Mutating a minibinder against a nuclear transport factor 2 family protein

The target is a nuclear transport factor 2 family protein from Kitasatospora.

Target sequence: MPRTPQQIFESYIHAGPLSRDADALAEAFTEDGVFEAPFVPADAEFPRRLVGREQIRSAMAAHYARGGKAGRTPNFAKSSFVLHTTTDPDVFIAEIDTVFDGDGDEGDTTASLVQIFRIRDDRIARLRDYFAPDLVD

Starting binder: SELTKEERDLARNHLAFILRIVKRRAGIEPEEAADLLEEELEEAIEEAEEEGEEDEKARLTVTVGGVSWTFNLKNAKNLLKYIRELR

Structure prediction before any mutation:
Amino acid sequence: MPRTPQQIFESYIHAGPLSRDADALAEAFTEDGVFEAPFVPADAEFPRRLVGREQIRSAMAAHYARGGKAGRTPNFAKSSFVLHTTTDPDVFIAEIDTVFDGDGDEGDTTASLVQIFRIRDDRIARLRDYFAPDLVD
Amino acid sequence: SELTKEERDLARNHLAFILRIVKRRAGIEPEEAADLLEEELEEAIEEAEEEGEEDEKARLTVTVGGVSWTFNLKNAKNLLKYIRELR
Repeated sequence: MPRTPQQIFESYIHAGPLSRDADALAEAFTEDGVFEAPFVPADAEFPRRLVGREQIRSAMAAHYARGGKAGRTPNFAKSSFVLHTTTDPDVFIAEIDTVFDGDGDEGDTTASLVQIFRIRDDRIARLRDYFAPDLVD
Repeated sequence: SELTKEERDLARNHLAFILRIVKRRAGIEPEEAADLLEEELEEAIEEAEEEGEEDEKARLTVTVGGVSWTFNLKNAKNLLKYIRELR
């Protein structure tokens, strides 16, 4: 039975940001699936484009291993994930506000981003992840 | 050994996310869903350990209220430890 956009998105969030499990994240894509990050500069260490499960798995494993600023853990209870369907039944869009708890005298901060999913065979055939590059540096 | 801050924060988000979805999809209140999740994690981890599985990347799947969640072994153990610390 095919999954709804909500189910696919929640499975993706569970595999990636919640689990930080590169193998599970890659499995969420089709075998020839594509990940893109269009706002990332061409010379950045974080890749702008990954083609196929192995490239996705390998790059995300390296990304999760780095820690540091990119390893900050969001506060999911304060974060929001809003899905929009489109006229193309294979495409949906996620509006995401990721909240990070403040420390000391600083208030919470929010990283806002948009993800566009194209689905094929009940898996992600392409994810275009429009996040500000300072989120991963 | 104790969970690091990062492991604890990740487990907290895991639990919150799962409980919210289980309530929305299955109508199970968070306290009951946490009990079910704890039981399912314990059983899955024990089964993996009885089979000699030591690879932290080994995958296991638990089901709570008809919703399935796949973990690597490390995350499953950390989540179970976190839940037990809350109780």

All the structures and binding effects described here are predicted by computation, and none has been measured in the laboratory.

The E6K, N72D variant is predicted to bind the target worse than the starting design, which stays the incumbent. In the binder's first helix, E6 has no steady partner, and lysine there brings a positive charge near target R20. On the binder's second strand, N72 hydrogen bonds to target D21, and aspartate gives that up. Binder F71 also loses touch with target H14. Either mutation could be responsible.

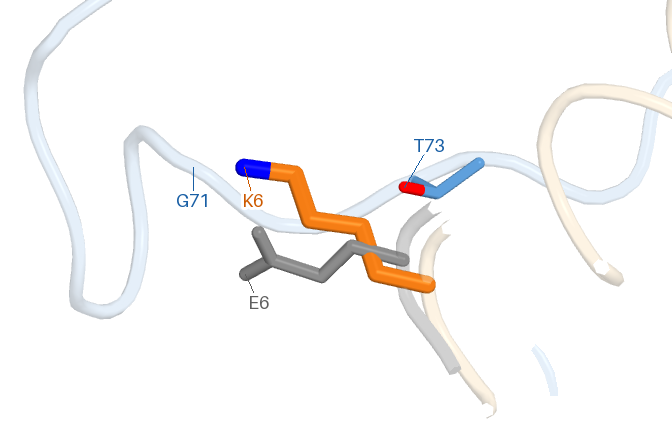
E6K beside target G71 and T73, with the old side chain gray, the new one orange and target residues blue. Each close-up shows one of several predicted models, with close polar atoms joined by dashes; only those that persist from model to model count as bonds in the text.

It seems that N72D alone, placed in the incumbent, is unfavorable to predicted binding, and it is dropped. An amide that can donate a hydrogen bond to target D21 becomes a carboxylate next to another carboxylate. The lost bond and the repulsion together make a plausible explanation.

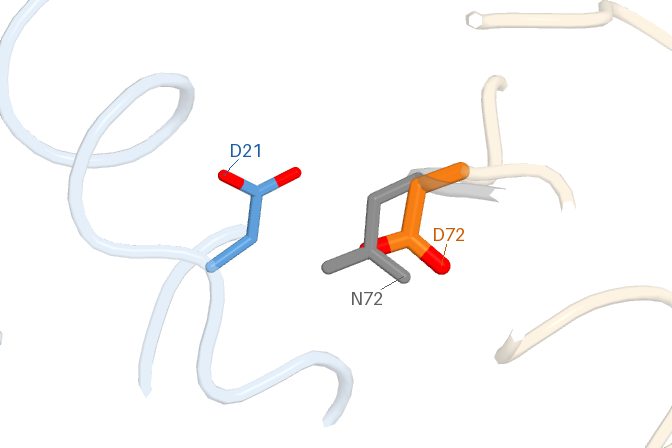
N72D beside target D21.

If the binder is given A16V, it is expected to bind the target better. Alanine at this position in the first helix makes no lasting contact, whereas valine reaches target A77. Nearby, binder F17 gains contact with target F76, and binder R20 adds a hydrogen bond to the backbone of target A77. The larger side chain appears to improve the fit along this stretch, and the variant becomes the incumbent.

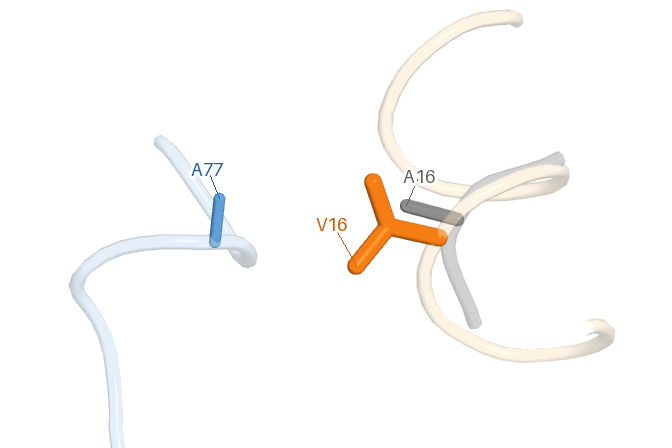
A16V beside target A77.

R12V yields a binder that, in the model, grips the target about as firmly as the incumbent. The arginine, in the first helix, only grazes target P74, N75 and D101, and valine holds no contact. Binder F17 gains contact with target H14, while the hydrogen bonds from binder H14 to target H14 and from binder N72 to target D21 disappear. The arginine seems to contribute little here, and the incumbent stands.

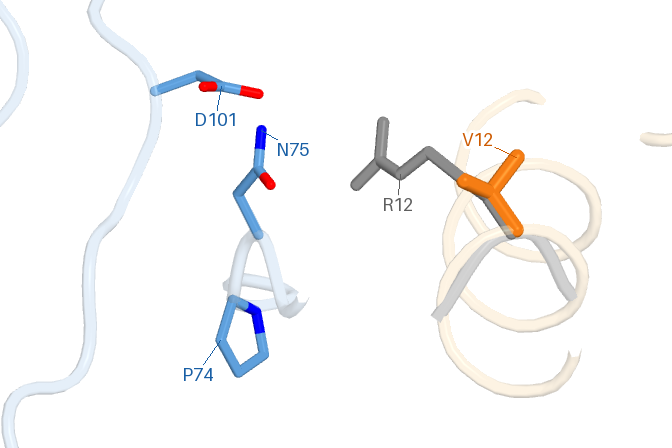
R12V with target P74, N75 and D101.

The R12N, K57E variant is predicted to bind about as well as the incumbent and is not kept. Binder K57 sits in a loop at the edge of contact with target D23, and neither new side chain engages the target. Binder H14 loses its hydrogen bonds to target H14 and S19, binder L10 leaves target R20, and binder F17 again meets target H14. The unchanged outcome suggests that those histidine hydrogen bonds are worth little on balance.

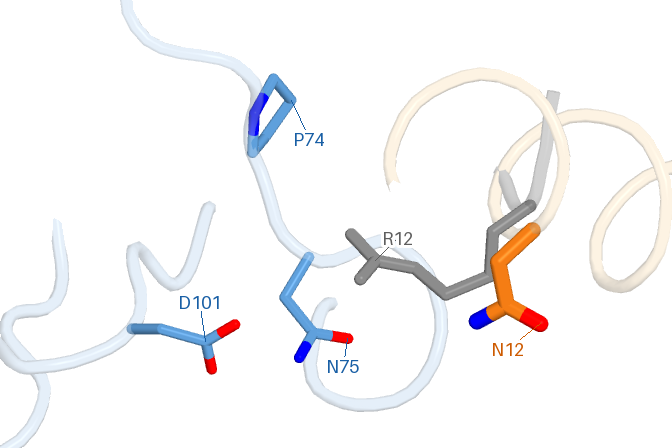
R12N with target P74, N75 and D101.

Placed in the incumbent, N13I is computed to be strongly unfavorable to binding, and it is discarded. From the first helix, N13 lies against target F76 and hydrogen bonds to the backbone of target P74 and F76. Isoleucine preserves the packing but has no polar atoms to offer that backbone, which probably ends up shielded from water without a partner. Binder H14 also loses its bond to target S19, and a new salt bridge from binder K57 to target D23 does not make up the difference.

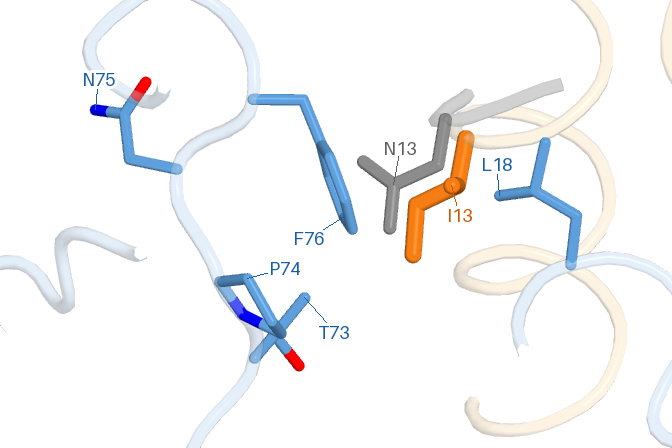
N13I among target L18, T73, P74, N75 and F76.

If the binder is given V22A, its predicted binding hardly changes, so the incumbent stays. This position is in the first helix, but neither side chain makes steady contact with the target. Elsewhere, binder R12 gains a hydrogen bond to the backbone of target P74 and contact with target N75, while binder H14 loses some of its hold on target H14 and S19, and binder N72 releases target D21. These shifts seem to be minor or to cancel.

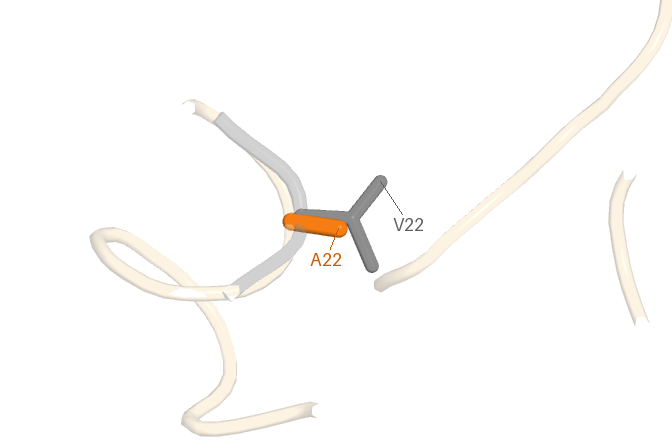
V22A, with no target residue near enough to be drawn.

D9S yields a binder predicted to hold the target about as firmly as the incumbent, and it is not carried forward. Aspartate and serine both rest against target T73 from the first helix, so that contact apparently needs no negative charge. Binder F17 picks up target H14, and binder N72 once more loses its bond to target D21. Since that bond can go without evident cost, repulsion looks like the stronger explanation for the earlier N72D result.

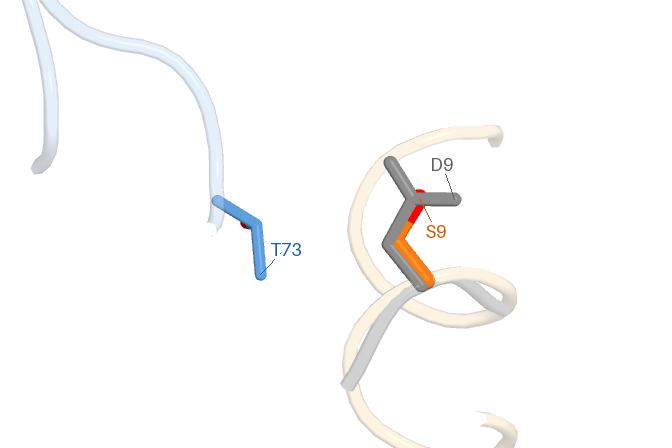
D9S beside target T73.

The N13L, T70I variant is predicted to bind far worse than the incumbent and is rejected. The model cannot place this binder reliably, so there are no new contacts to interpret. In the incumbent, T70 on the second strand only brushes target H14, whereas N13 bonds to the backbone of target P74 and F76. Leucine, like isoleucine, cannot do that, making N13L the likelier cause, although T70I may contribute.

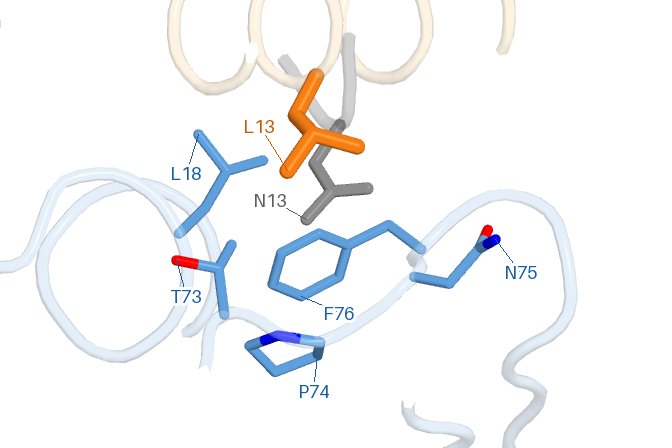
N13L among target L18, T73, P74, N75 and F76.

It seems that L10P and R24V, placed together in the incumbent, are inconsequential for modelled binding. Both are in the first helix. Proline keeps the leucine's contact with target T73 but not with target R20, and valine gives up the arginine's salt bridge to target E10. Binder F17 again gains target H14 as binder N72 loses target D21. A helical proline and a lost salt bridge would ordinarily be costly, and the contacts do not explain the tolerance. Neither mutation is kept.

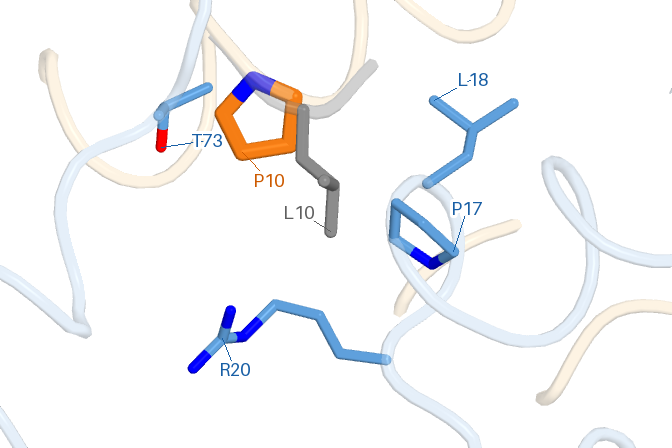
L10P with target P17, L18, R20 and T73.

If the binder is given H14I, it is expected to bind better than the incumbent. The histidine, in the first helix, touches target H14, L18 and S19 and hydrogen bonds to H14 and S19. Isoleucine retains only the contact with L18. Meanwhile binder F17 gains target H14, binder K57 forms a salt bridge with target D23, and binder R20 loses its bond to the backbone of target F76. A nonpolar side chain may suit target L18 better than a histidine whose hydrogen bonds scarcely repay the cost of leaving water. This variant becomes the incumbent.

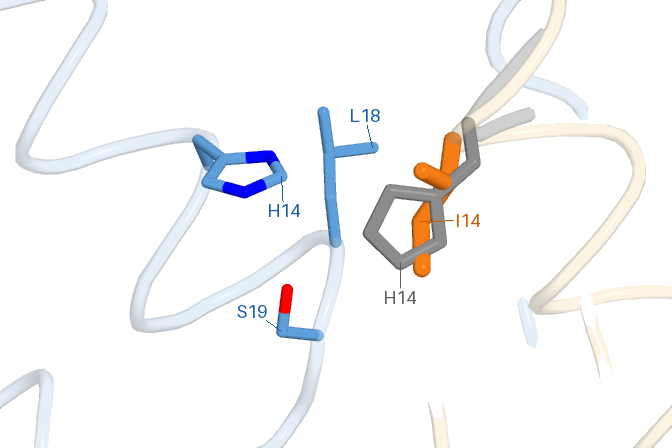
H14I with target H14, L18 and S19.

N13H with F71Q yields a binder computed to grip the target far less firmly than the incumbent, and both are dropped. Histidine still touches target F76 but makes none of the asparagine's backbone hydrogen bonds. On the second strand, glutamine trades the phenylalanine's packing against target H14 for hydrogen bonds to target H14 and S19. Binder R20 and R25 gain contacts, while binder D9, L10 and K57 lose some. The mutations are not separated, but the pattern at position 13 suggests that polarity alone is insufficient and the amide's geometry matters.

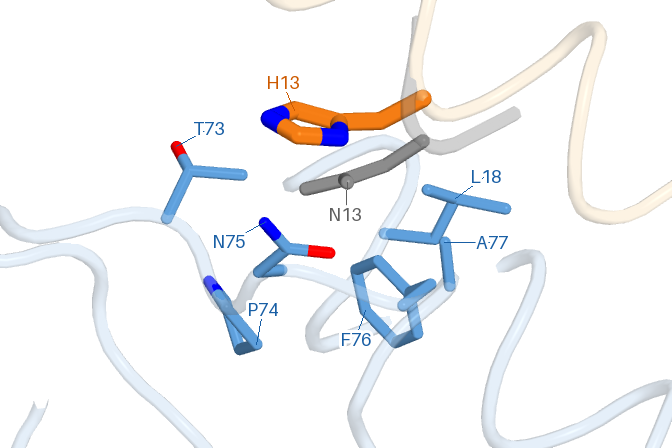
N13H among target L18, T73, P74, N75, F76 and A77.

The I14A variant is predicted to bind worse, so the incumbent keeps its isoleucine. Alanine still touches target L18, and no contact changes elsewhere. Presumably a methyl group covers too little of the leucine, which implies that the benefit of H14I involves the isoleucine's nonpolar bulk and goes beyond removing the histidine.

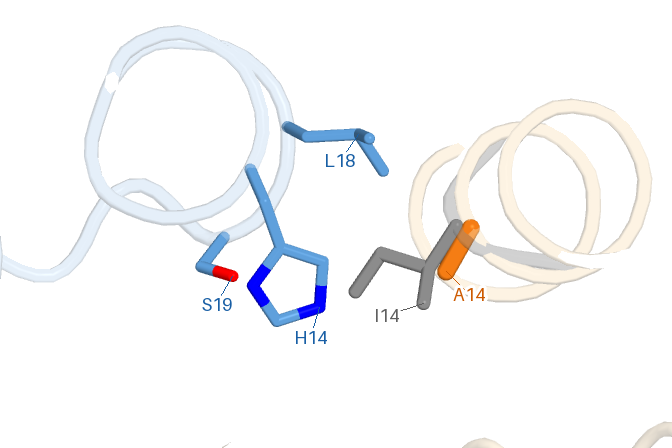
I14A with target H14, L18 and S19.

In the incumbent, I21Y and F71L together appear unfavorable to predicted binding, and neither is retained. Tyrosine in the first helix lies against target E10, as the isoleucine does, while leucine on the strand only skims target H14, where the phenylalanine makes firm contact. Binder R25 loses its salt bridge to target E10, though binder R12 gains one with target D101 and binder L10 reaches target S19. Either the bulk of the tyrosine or the loss of the aromatic ring at 71 could be the cause.

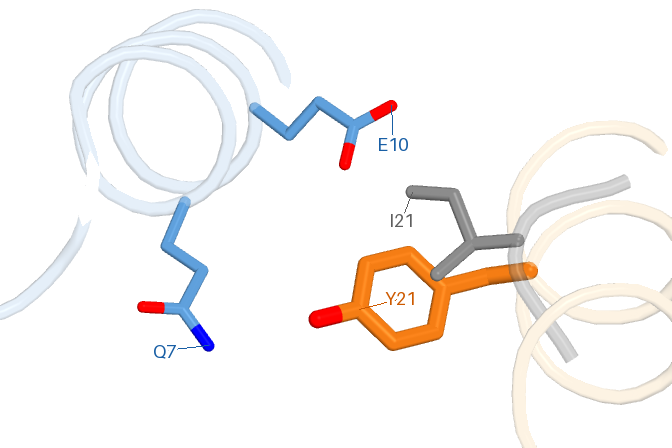
I21Y beside target Q7 and E10.

If the binder is given F17L and E54V, it is expected to bind better, and this variant becomes the incumbent. From the first helix, F17 spans target E10, I13, H14, L18 and F76, of which leucine keeps H14, L18 and F76. Position 54 is in a loop and has no steady target contact before or after. Binder R12 gains a salt bridge to target D101 and binder I14 reaches target S19, while binder R25 and R59 let go of target E10 and A24, respectively. The smaller leucine may let the helix seat more comfortably, but an indirect effect of E54V cannot be excluded.

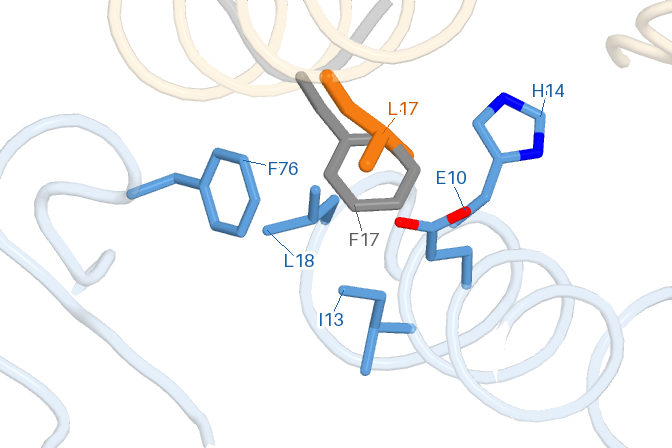
F17L among target E10, I13, H14, L18 and F76.

L10A with L17F yields a binder that, in the model, grips less firmly than the incumbent, and it is set aside. Alanine loses target R20 and hardly reaches target T73. The restored phenylalanine recovers target E10 and I13, and binder R25, T70 and F71 gain contacts too. However, binder R12 parts from target D101, binder N13 from target L18, and binder I14 from target S19. This fits a preference for leucine at 17, although shortening L10 could also account for it.

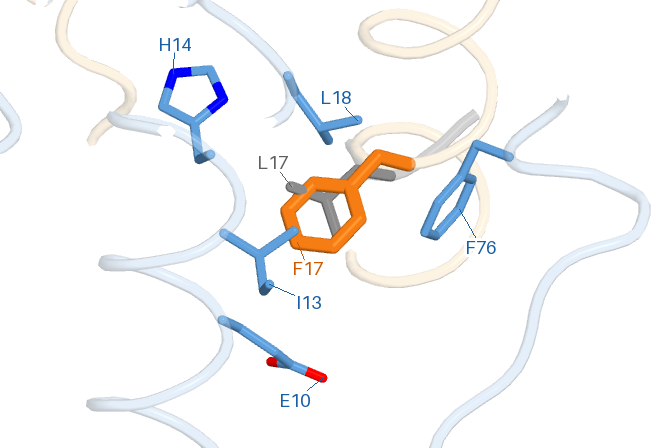
L17F among target E10, I13, H14, L18 and F76.

The I14D variant is predicted to bind worse than the incumbent and is not kept. Aspartate hydrogen bonds to target H14 but forfeits the isoleucine's contacts with target L18 and S19, while binder R20 gains contact with target F76. A carboxylate is expensive to take out of water and a poor neighbor for leucine. As with histidine here, hydrogen bonding seems to be worth less than nonpolar packing.

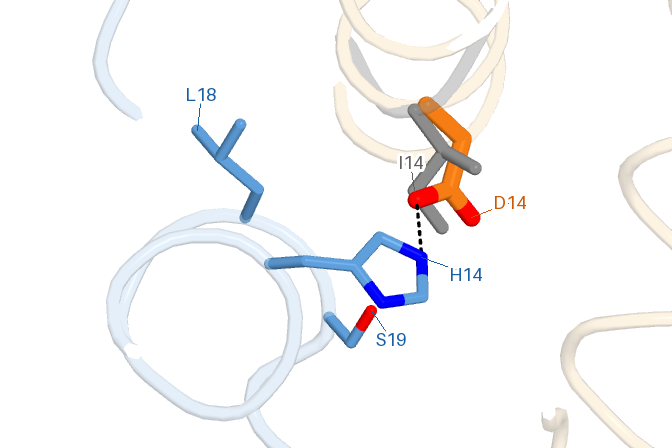
I14D with target H14, L18 and S19.

Placed in the incumbent, R20M is computed to be strongly unfavorable to binding, so the arginine stays. From the first helix, binder R20 hydrogen bonds to the backbone of target A77. With methionine there is no trustworthy model of the complex to inspect. Methionine offers much of the arginine's length but cannot donate a hydrogen bond from its side chain, so the charged guanidinium group is probably what helps fix the helix in place.

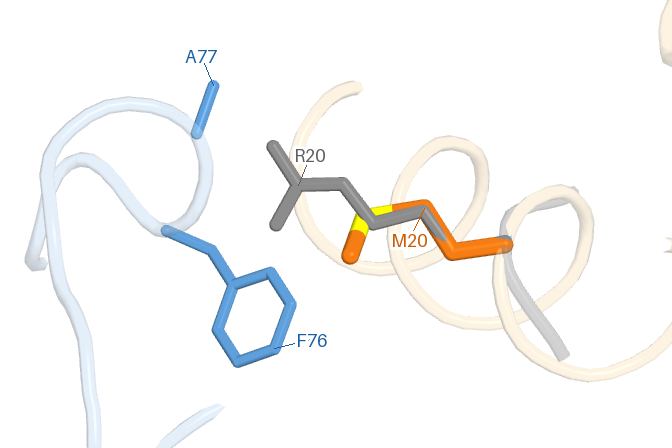
R20M beside target F76 and A77.

If the binder is given V16A, it is expected to bind about as well as the incumbent, which keeps its valine. Alanine retains contact with target F76 and loses target A77, while binder R20 settles against target F76 and binder L10 leaves target T73. Reversing a once helpful mutation therefore costs little in this background. The arginine may compensate, or the intervening mutations may have made the valine less important.

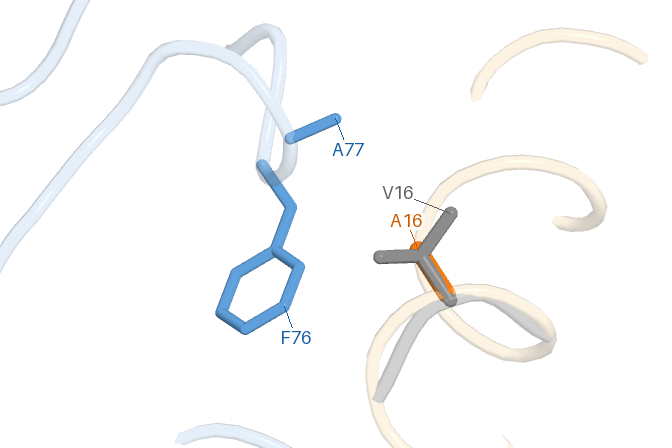
V16A beside target F76 and A77.

The best design overall carries H14I, A16V, F17L and E54V. It is predicted to bind far better than the starting design, and its interface is modelled with confidence.

Final binder: SELTKEERDLARNILVLILRIVKRRAGIEPEEAADLLEEELEEAIEEAEEEGEVDEKARLTVTVGGVSWTFNLKNAKNLLKYIRELR

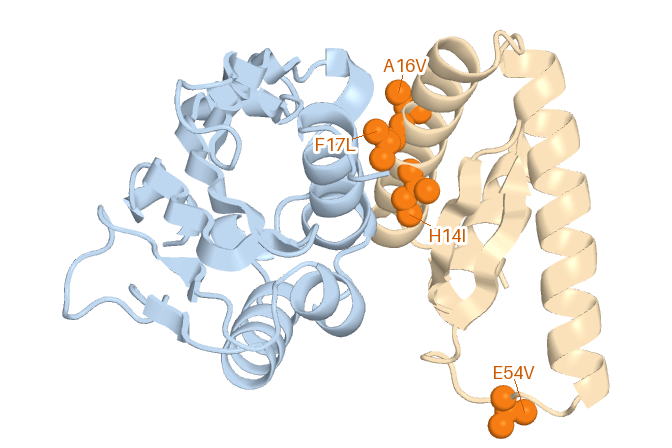
The whole final complex, with the target pale blue, the binder pale orange and side chains that differ from the start as orange spheres.

For this target, the predictions favor a binder helix that combines precise hydrogen bonds to the target backbone with nonpolar packing. Binder N13 bonds to target P74 and F76, and binder R20 to target A77, and every variant that replaces either fares far worse. Between them, position 14 does best with a substantial nonpolar side chain against target L18, isoleucine being preferred to histidine, alanine or aspartate. Leucine at 17 appears to suit target H14, L18 and F76, though the evidence comes only from paired mutations. Valine at 16 covers target F76 and A77, with a benefit that depends on the background.

Around this center, binder I21 and R24 meet target E10, binder W69 lies against target H14, and binder N72 and N75 hydrogen bond to target D21 and S19, respectively. Binder positions 9, 12, 22, 24 and 57 tolerate the substitutions tried in an earlier background, even though some form salt bridges in the final model. The predictions argue against an acid at 72 facing target D21, a small or polar residue at 14, and tyrosine at 21 combined with leucine at 71. Above all, they favor keeping the asparagine at 13 and the arginine at 20 that engage the target's backbone.